Reshaping a helical minibinder against MepB

The starting design was an acidic, helical minibinder of 88 residues, modelled lying across strands and loops of the MepB protein from Paenimyroides. All structures here were computed, and effects on binding were judged by a model's assessment of the interface, not by experiment.

Target sequence: MTNDFQQIQLELSQLTDKNITNFATDAECLEYSGCSFKLDDLKVKFRQAKVTPKKVGLFVTLWQRNNENKTEPLSVNDPFDFYIIAAQQEDHFGFFIFSKDILSEKNILINSKKEGKRGFRVYPDWTETENNQATKTKAWQTNYFINCSQNNHIISEKLNNLLNKS

Starting binder sequence: QEVDFEELEELLEELFEAIEQKDEEKAADIIEKIIKALGSKEQRYEILDRLMDRFKGDEAKPEMVVDLFIEVLDDYEEEEEEEEEENQ

Co-folded model of the target and the binder:
């Protein structure tokens, strides 16, 4: 099943009862269907993670061009509030809602202590991890994951809690 | 430099051919060989930037190659960390 950017964003708006504005596609992130938008006043970066052939979980990139036209990770100083990542595998569908704070805490963003990452692997709740490091990563990521096979009331409640906790 | 430049250039030529043929799995295998041939994180990112520049101007290719390199590099570095933990 192919995800439509606008369809996923409309679902997100309906589940949160918030308005989408300032939609823009990210021409340098077409492999991950990258875009940005505001959900009311919340600045969102959106990606659809990719299933990869050699490892469990899905992969997503989050990089930008610096002044030397080279790749660099995003930073705590970049203007966004949430990084939302859609995941789809066979009949399973869900999304992660990562705040800037948790991405910084996990050193995915450039911060005062660490250089950040240009991409990272995500593990939906339906993924069985195969090593200790993946299991630890899944454990913290699951706190930010919404499995869309759940009841819409449960989904809406968790989604609103994650968006309002920042 | 610790890098065998003849080996690296051969791998880069193979990578460019795989990209032209749209053989993503072969390209990923070649990227892993390039990463192993490079001794440092700094050298690996220099090659990433070189790939980005090489495909500049091609309509849909630079981001695909860059993103694939990032994926393979992340997987390789994670495997190195896991092996180090097991050997303690």
């Amino acid at each position: 099943m192919t995800n439509d950017f606008q369809q996923i964003q409309l679902e997100l708006s309906q589940l949160t009862d918030k308005n989408i504005t300032n939609f823009a596609t990210d021409a340098e992130c077409l492999e991950y269907s990258g875009c940005s938008f505001k959900l009311d006043d919340l600045k969102v970066k959106f990606r659809q993670a990719k299933v990869t052939p050699k490892k469990v979980g899905l992969f997503v990139t989050l990089w930008q061009r610096n002044n030397e036209n080279k790749t660099e990770p995003l930073s705590v100083n970049d203007p966004f509030d949430f990084y939302i990542i859609a995941a789809q595998q066979e009949d399973h569908f869900g999304f992660f809602i990562f705040s800037k704070d948790i991405l910084s805490e996990k050193n995915i963003l450039i911060n005062s202590k660490k250089e950040g990452k240009r991409g990272f692997r995500v593990y939906p709740d339906w993924t069985e991890t195969e090593n200790n490091q993946a299991t630890k990563t899944k454990a913290w990521q699951t706190n930010y994951f919404i499995n869309c096979s759940q009841n819409n009331h449960i989904i809406s409640e968790k989604l609103n809690n994650l968006l309002n906790k920042s | 430099q610790e890098v065998d430049f003849e080996e690296l250039e051969e791998l880069l030529e193979e990578l460019f051919e795989a990209i032209e043929q749209k053989d993503e799995e072969k390209a990923a295998d070649i990227i892993e060989k390039i990463i192993k041939a490079l001794g440092s994180k700094e050298q690996r990112y220099e090659i990433l930037d070189r790939l980005m520049d090489r495909f500049k101007g091609d309509e849909a290719k630079p981001e695909m190659v860059v993103d694939l390199f990032i994926e393979v590099l992340d997987d390789y570095e994670e495997e190195e960390e896991e092996e180090e933990e097991e050997n303690q």

The binder's fourth helix ran along the site, with V66 and I70 against the target's W63, and I70 also reaching target F59, T61 and R118. From the third helix, binder M52 rested on target W63, R65 and T71, and binder Y45 on target R118. Binder carboxylates paired with the surrounding target lysines and arginines. Each step made a change to the template, the best design so far.

The first step, E78S, left the ranking about where it was. Toward the end of the binder's fourth helix, glutamate had formed a salt bridge with target K55 and lain against target Q133. The short serine lost the bridge and only grazed Q133, suggesting that this exposed ion pair contributed little.

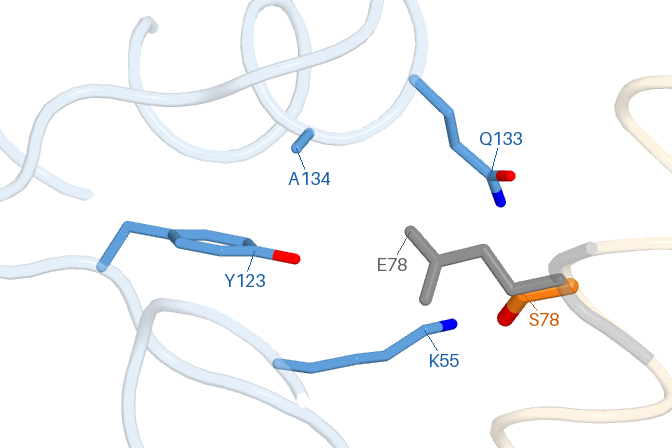
E78S near target K55 and Q133, with the old side chain in gray, the new one in orange and target residues in blue. Here and below, any dashes link polar atoms that lie close in one sampled model; the discussion ignores those that don't recur across predictions.

E78D, at the same position, also ranked level with the template. Aspartate kept the bridge to target K55 and hydrogen-bonded to target Q133, but the shorter acid offered no evident advantage. Glutamate stayed.

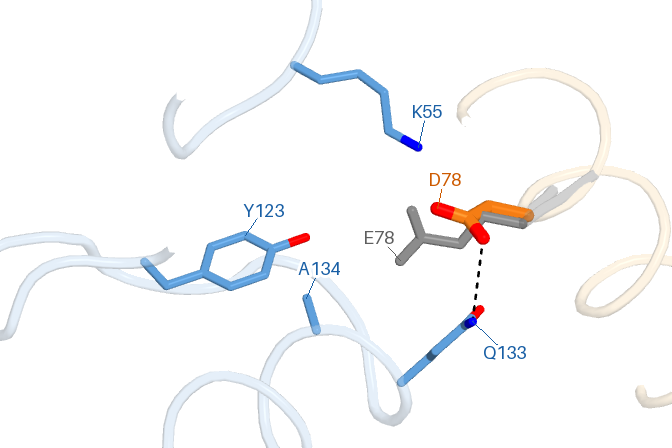
E78D beside target K55 and Q133.

L48F, in the binder's third helix, brought a predicted loss. Leucine had only brushed target T71 and R118, whereas phenylalanine pressed against both. Elsewhere, binder V66 lost its contact with target W63, binder M52 left target R65, and binder E63 left target E28. Binder D67 gained a bridge to target K50, but both it and E63 now lay near the like-charged target E31. The larger ring probably shifted the binder, improving local contact at the expense of the wider fit.

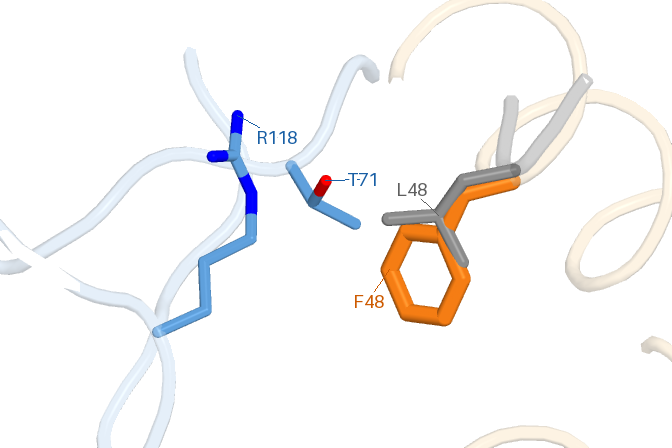
L48F with target T71 and R118.

With M52E, the design ranked much as before. Methionine had spread over target W63, R65 and T71; glutamate kept only R65, now through a salt bridge, while binder E71 gained a bridge to target R121. The new ion pairs may have offset the lost packing, and the template kept methionine.

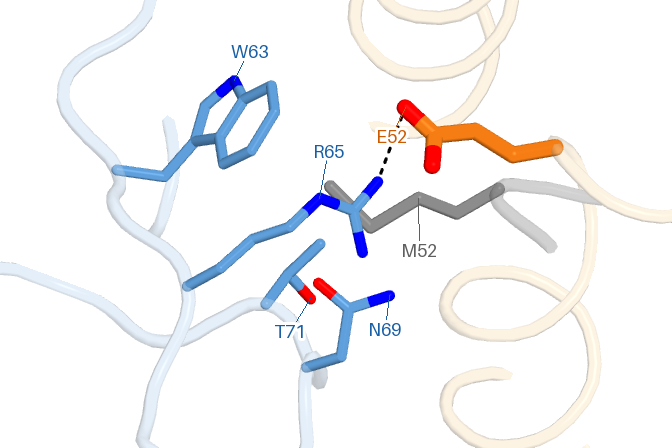
M52E among target W63, R65 and T71.

E85L made no appreciable difference. Near the binder's C-terminus, neither glutamate nor leucine held a lasting contact with the target, so the added hydrophobic surface had nothing to settle on.

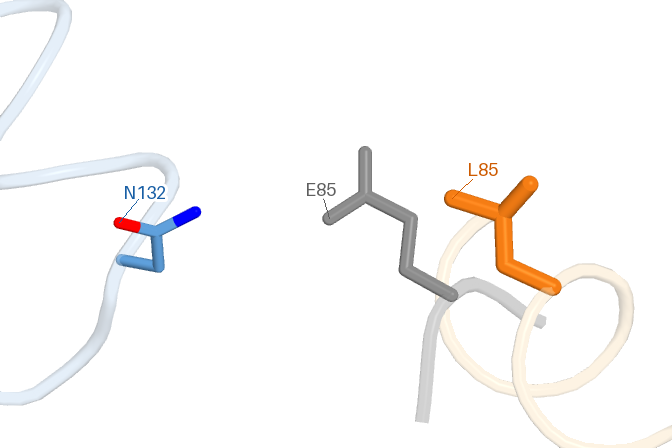
E85L with target N132.

The next step, M64L, was neutral as well. Methionine in the binder's fourth helix had leaned on target E31, and leucine, a nonpolar residue of similar size, did the same.

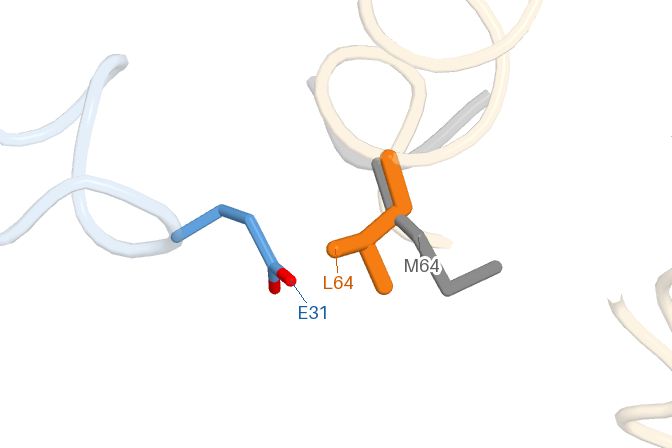
M64L next to target E31.

E79Q produced neither a predicted gain nor a loss. The glutamate, late in the fourth helix, had only a glancing contact with target K55, and glutamine had no consistent partner. Removing the charge apparently gave up little in this template.

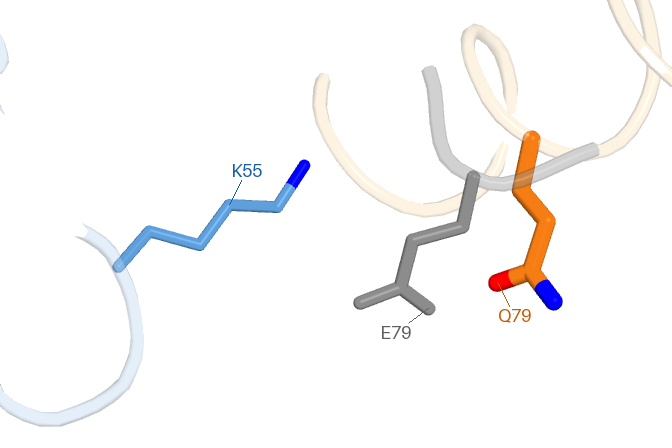
E79Q near target K55.

V66N ranked worse than the template. Binder V66 had sat against the indole ring of target W63, but asparagine merely skimmed W63 and target T71. Binder M52 also came away from target W63, R65 and T71, and a new bridge from binder E71 to target R121 did not make up the difference. An amide is costly to strip of water and less favorable in a helix, so it plausibly loosened the whole nonpolar cluster.

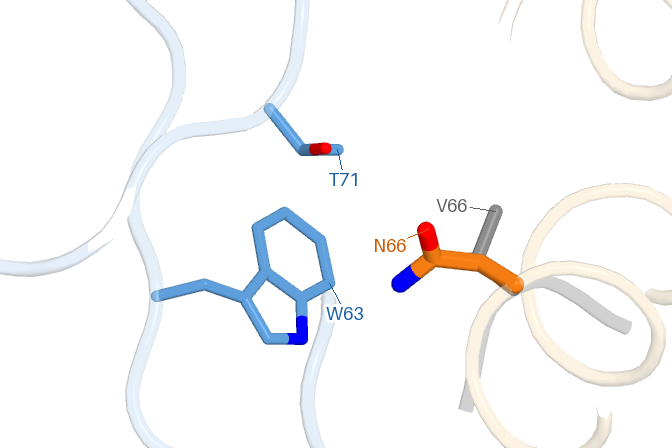
V66N with target W63 and T71.

E85T left the prediction essentially unchanged. Threonine, like glutamate and leucine before it, found no stable partner on the target, consistent with this binder position lying outside the interface.

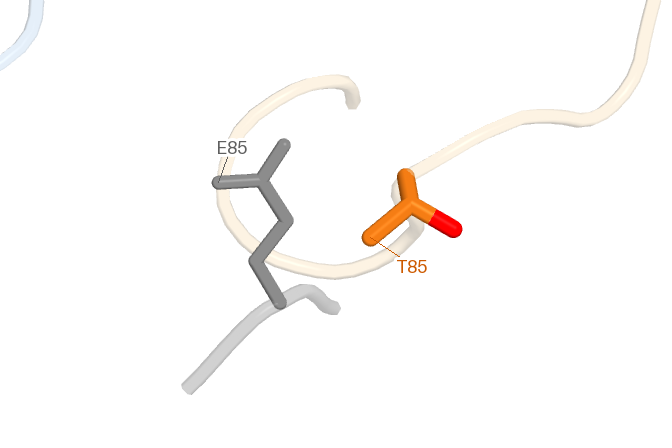
E85T, with the old binder laid onto the new pose and no target residue close enough to draw.

Y45F, in the third helix, ranked on a par with the template. Either ring lay against target R118, as aromatic side chains often do with arginine, and the tyrosine hydroxyl seemed dispensable.

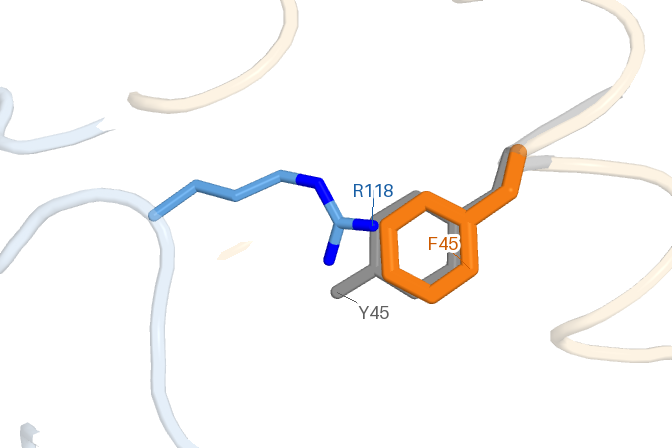
Y45F against target R118.

V66I likewise held the ranking steady. Isoleucine preserved the contact that valine had made with target W63. Taken with the asparagine result, this suggested that the position needed nonpolar character and could accept a little extra bulk. The starting design remained the template.

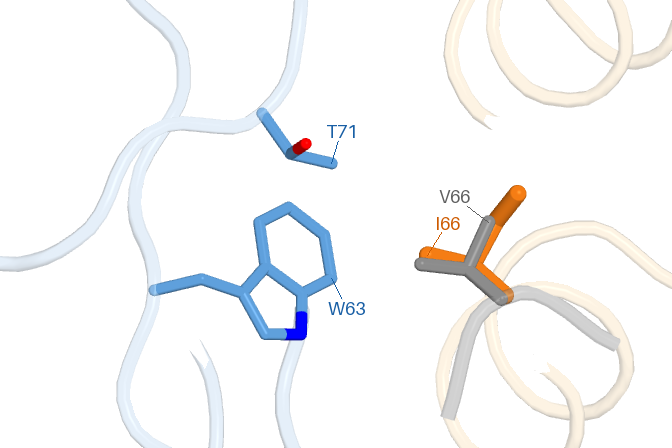
V66I with target W63 and T71.

E78M gave a predicted gain and became the new template. Methionine gave up glutamate's bridge to target K55 and only lightly touched target K117 and Q133, while the neighboring binder E79 took over the pairing with K55. Removing the charge was unlikely to be the whole reason, since serine had done that without benefit. A long, flexible, nonpolar side chain may have suited this edge better, although such faint contacts did not fully explain the result.

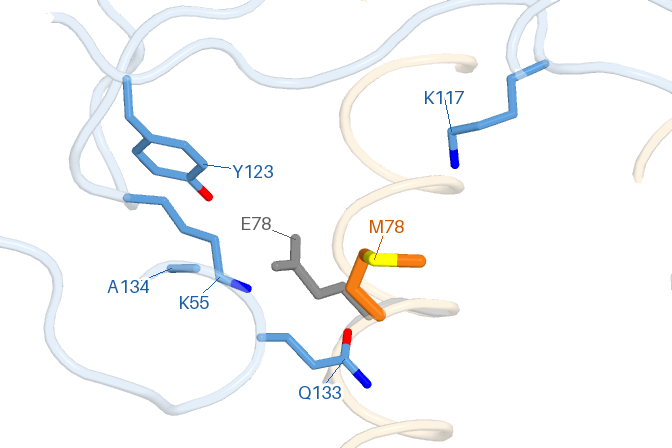
E78M among target K55, K117 and Q133.

On this template, K56N had no clear effect. In the binder loop between the third and fourth helices, lysine had just reached target N69, and asparagine made similarly marginal contact with target N69 and R65. Binder M64 slipped off target E31 without evident cost, and the change was not kept.

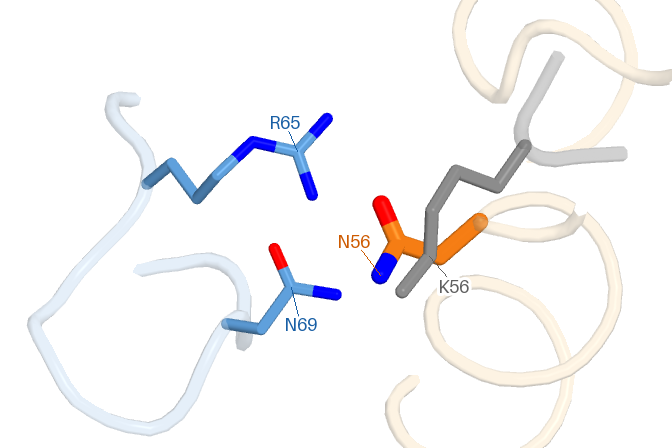
K56N near target R65 and N69.

P62K ranked far better and was carried forward together with M78. Proline, early in the binder's fourth helix, had made no sustained contact with the target. Lysine formed a salt bridge with target E28, despite also approaching the positive target R65. The interface adjusted around it: binder E25 replaced binder D29 as the partner of target K54, binder M52 left target R65, and binder E63 left target E28, while binder E59 came close to that same acid.

The likely benefit was a positive charge facing the target's acidic loop, where the binder had been offering mostly negative ones. Replacing proline may also have let the helix settle differently, and this step could not separate the two effects.

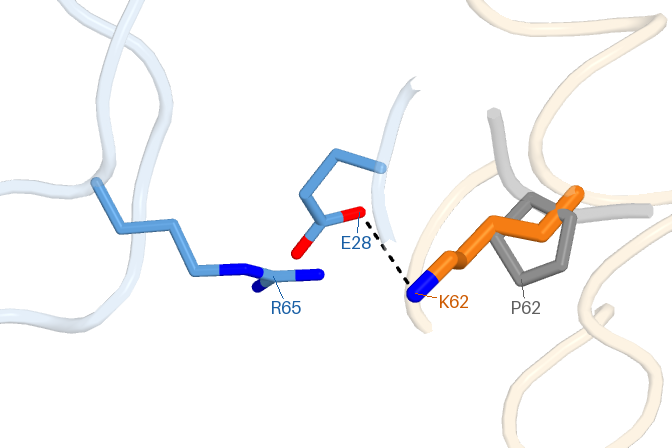
P62K with target E28 and R65.

D74Y, made on the template carrying K62 and M78, resulted in a predicted loss. Aspartate, midway along the fourth helix, had touched target F59 and bridged to target K117. Tyrosine lay more broadly against target F59, K117, F120 and R121, and binder E71 and E85 picked up contacts with target T52 and N132, respectively. But the bridge to K117 was gone, as were those from binder E24 and E71 to target K50 and from binder D75 to target K55. The added packing apparently could not repay the disruption of this charged network, so aspartate stayed.

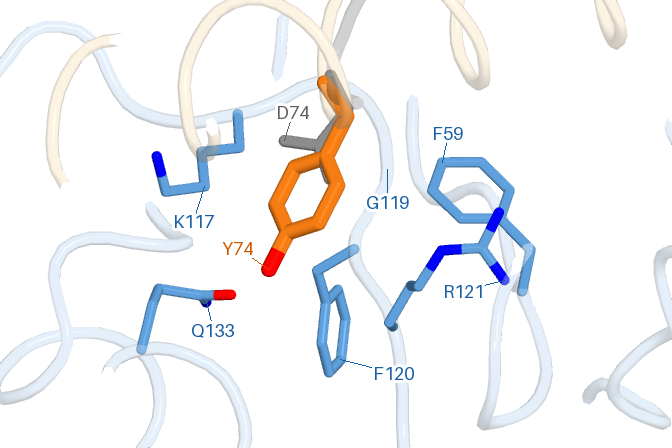
D74Y with target F59, K117, F120 and R121.

A60K scarcely moved the ranking and was not adopted. At the start of the fourth helix, neither alanine nor lysine engaged the target, and the bridge from binder D75 to target K55 lapsed without a clear penalty. Added positive charge seemed to be of no use here without a partner in reach.

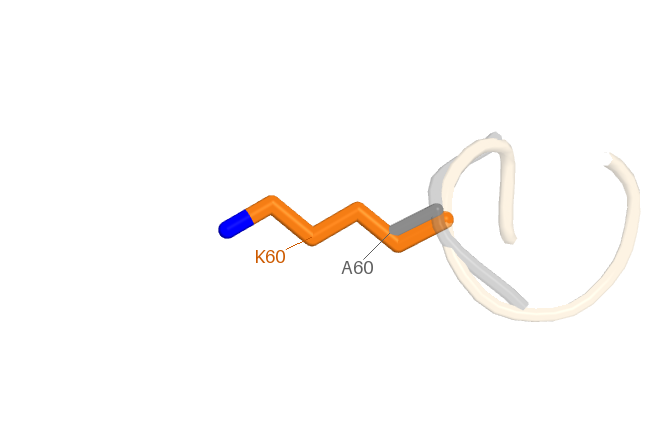
A60K, with no target residue close enough to draw.

Y45F, repeated on the current template, again came out about even. This time tyrosine had been hydrogen-bonding to target R118 as well as lying against it. Phenylalanine kept only the packing, which strengthened the inference that the hydroxyl added little. Tyrosine was retained.

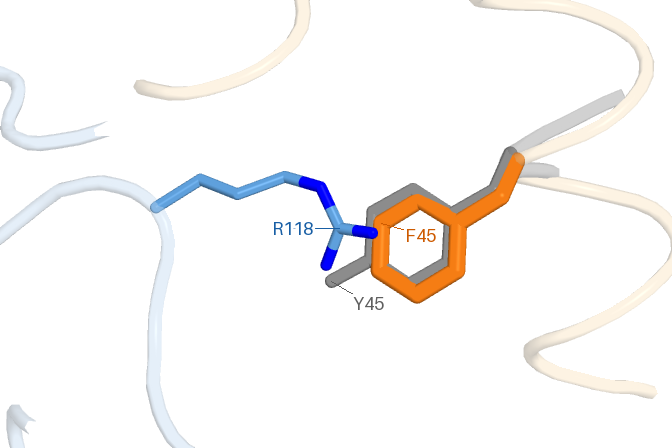
Y45F beside target R118.

The best design overall combined E78M and P62K. It ranked far better than the starting design, and its interface was predicted with confidence.

Final binder sequence: QEVDFEELEELLEELFEAIEQKDEEKAADIIEKIIKALGSKEQRYEILDRLMDRFKGDEAKKEMVVDLFIEVLDDYEMEEEEEEEENQ

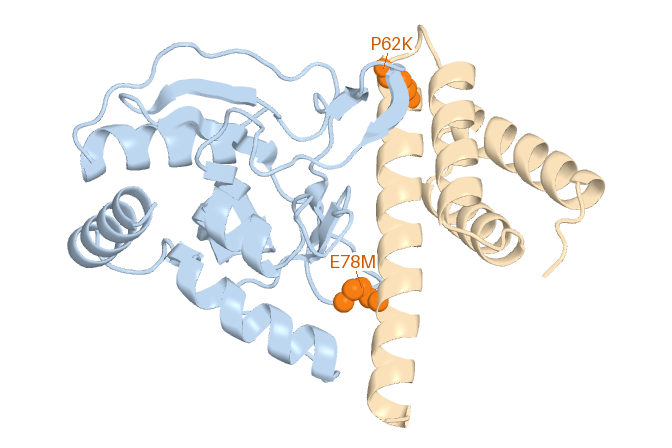
The whole final complex, with the target in pale blue, the binder in pale orange and the side chains that differ from the start as orange spheres.

For this target, the predictions favored a nonpolar center bordered by matched charges. Binder M52, V66 and I70 covered target W63, with I70 extending to target F59, T61 and R118. Position 66 accepted valine or isoleucine, while position 52 also tolerated a glutamate paired with target R65; I70 was never varied. Either tyrosine or phenylalanine served at binder position 45, against target R118.

Around that center, the favored design set acids against the target's basic residues: binder E24 and E71 at K50, E25 at K54, D74 at K117, and D75 at K55 and R121. The target's acidic loop called for the opposite charge, and lysine at binder position 62, facing target E28, gave the largest predicted gain. Methionine was preferred at binder position 78, beside target Q133, whereas the changes tried at binder positions 56, 60, 64, 79 and 85 mattered little. The predictions argued against a polar amide at binder position 66 and against bulky rings at 48 and 74, where extra local packing came with lost contacts elsewhere.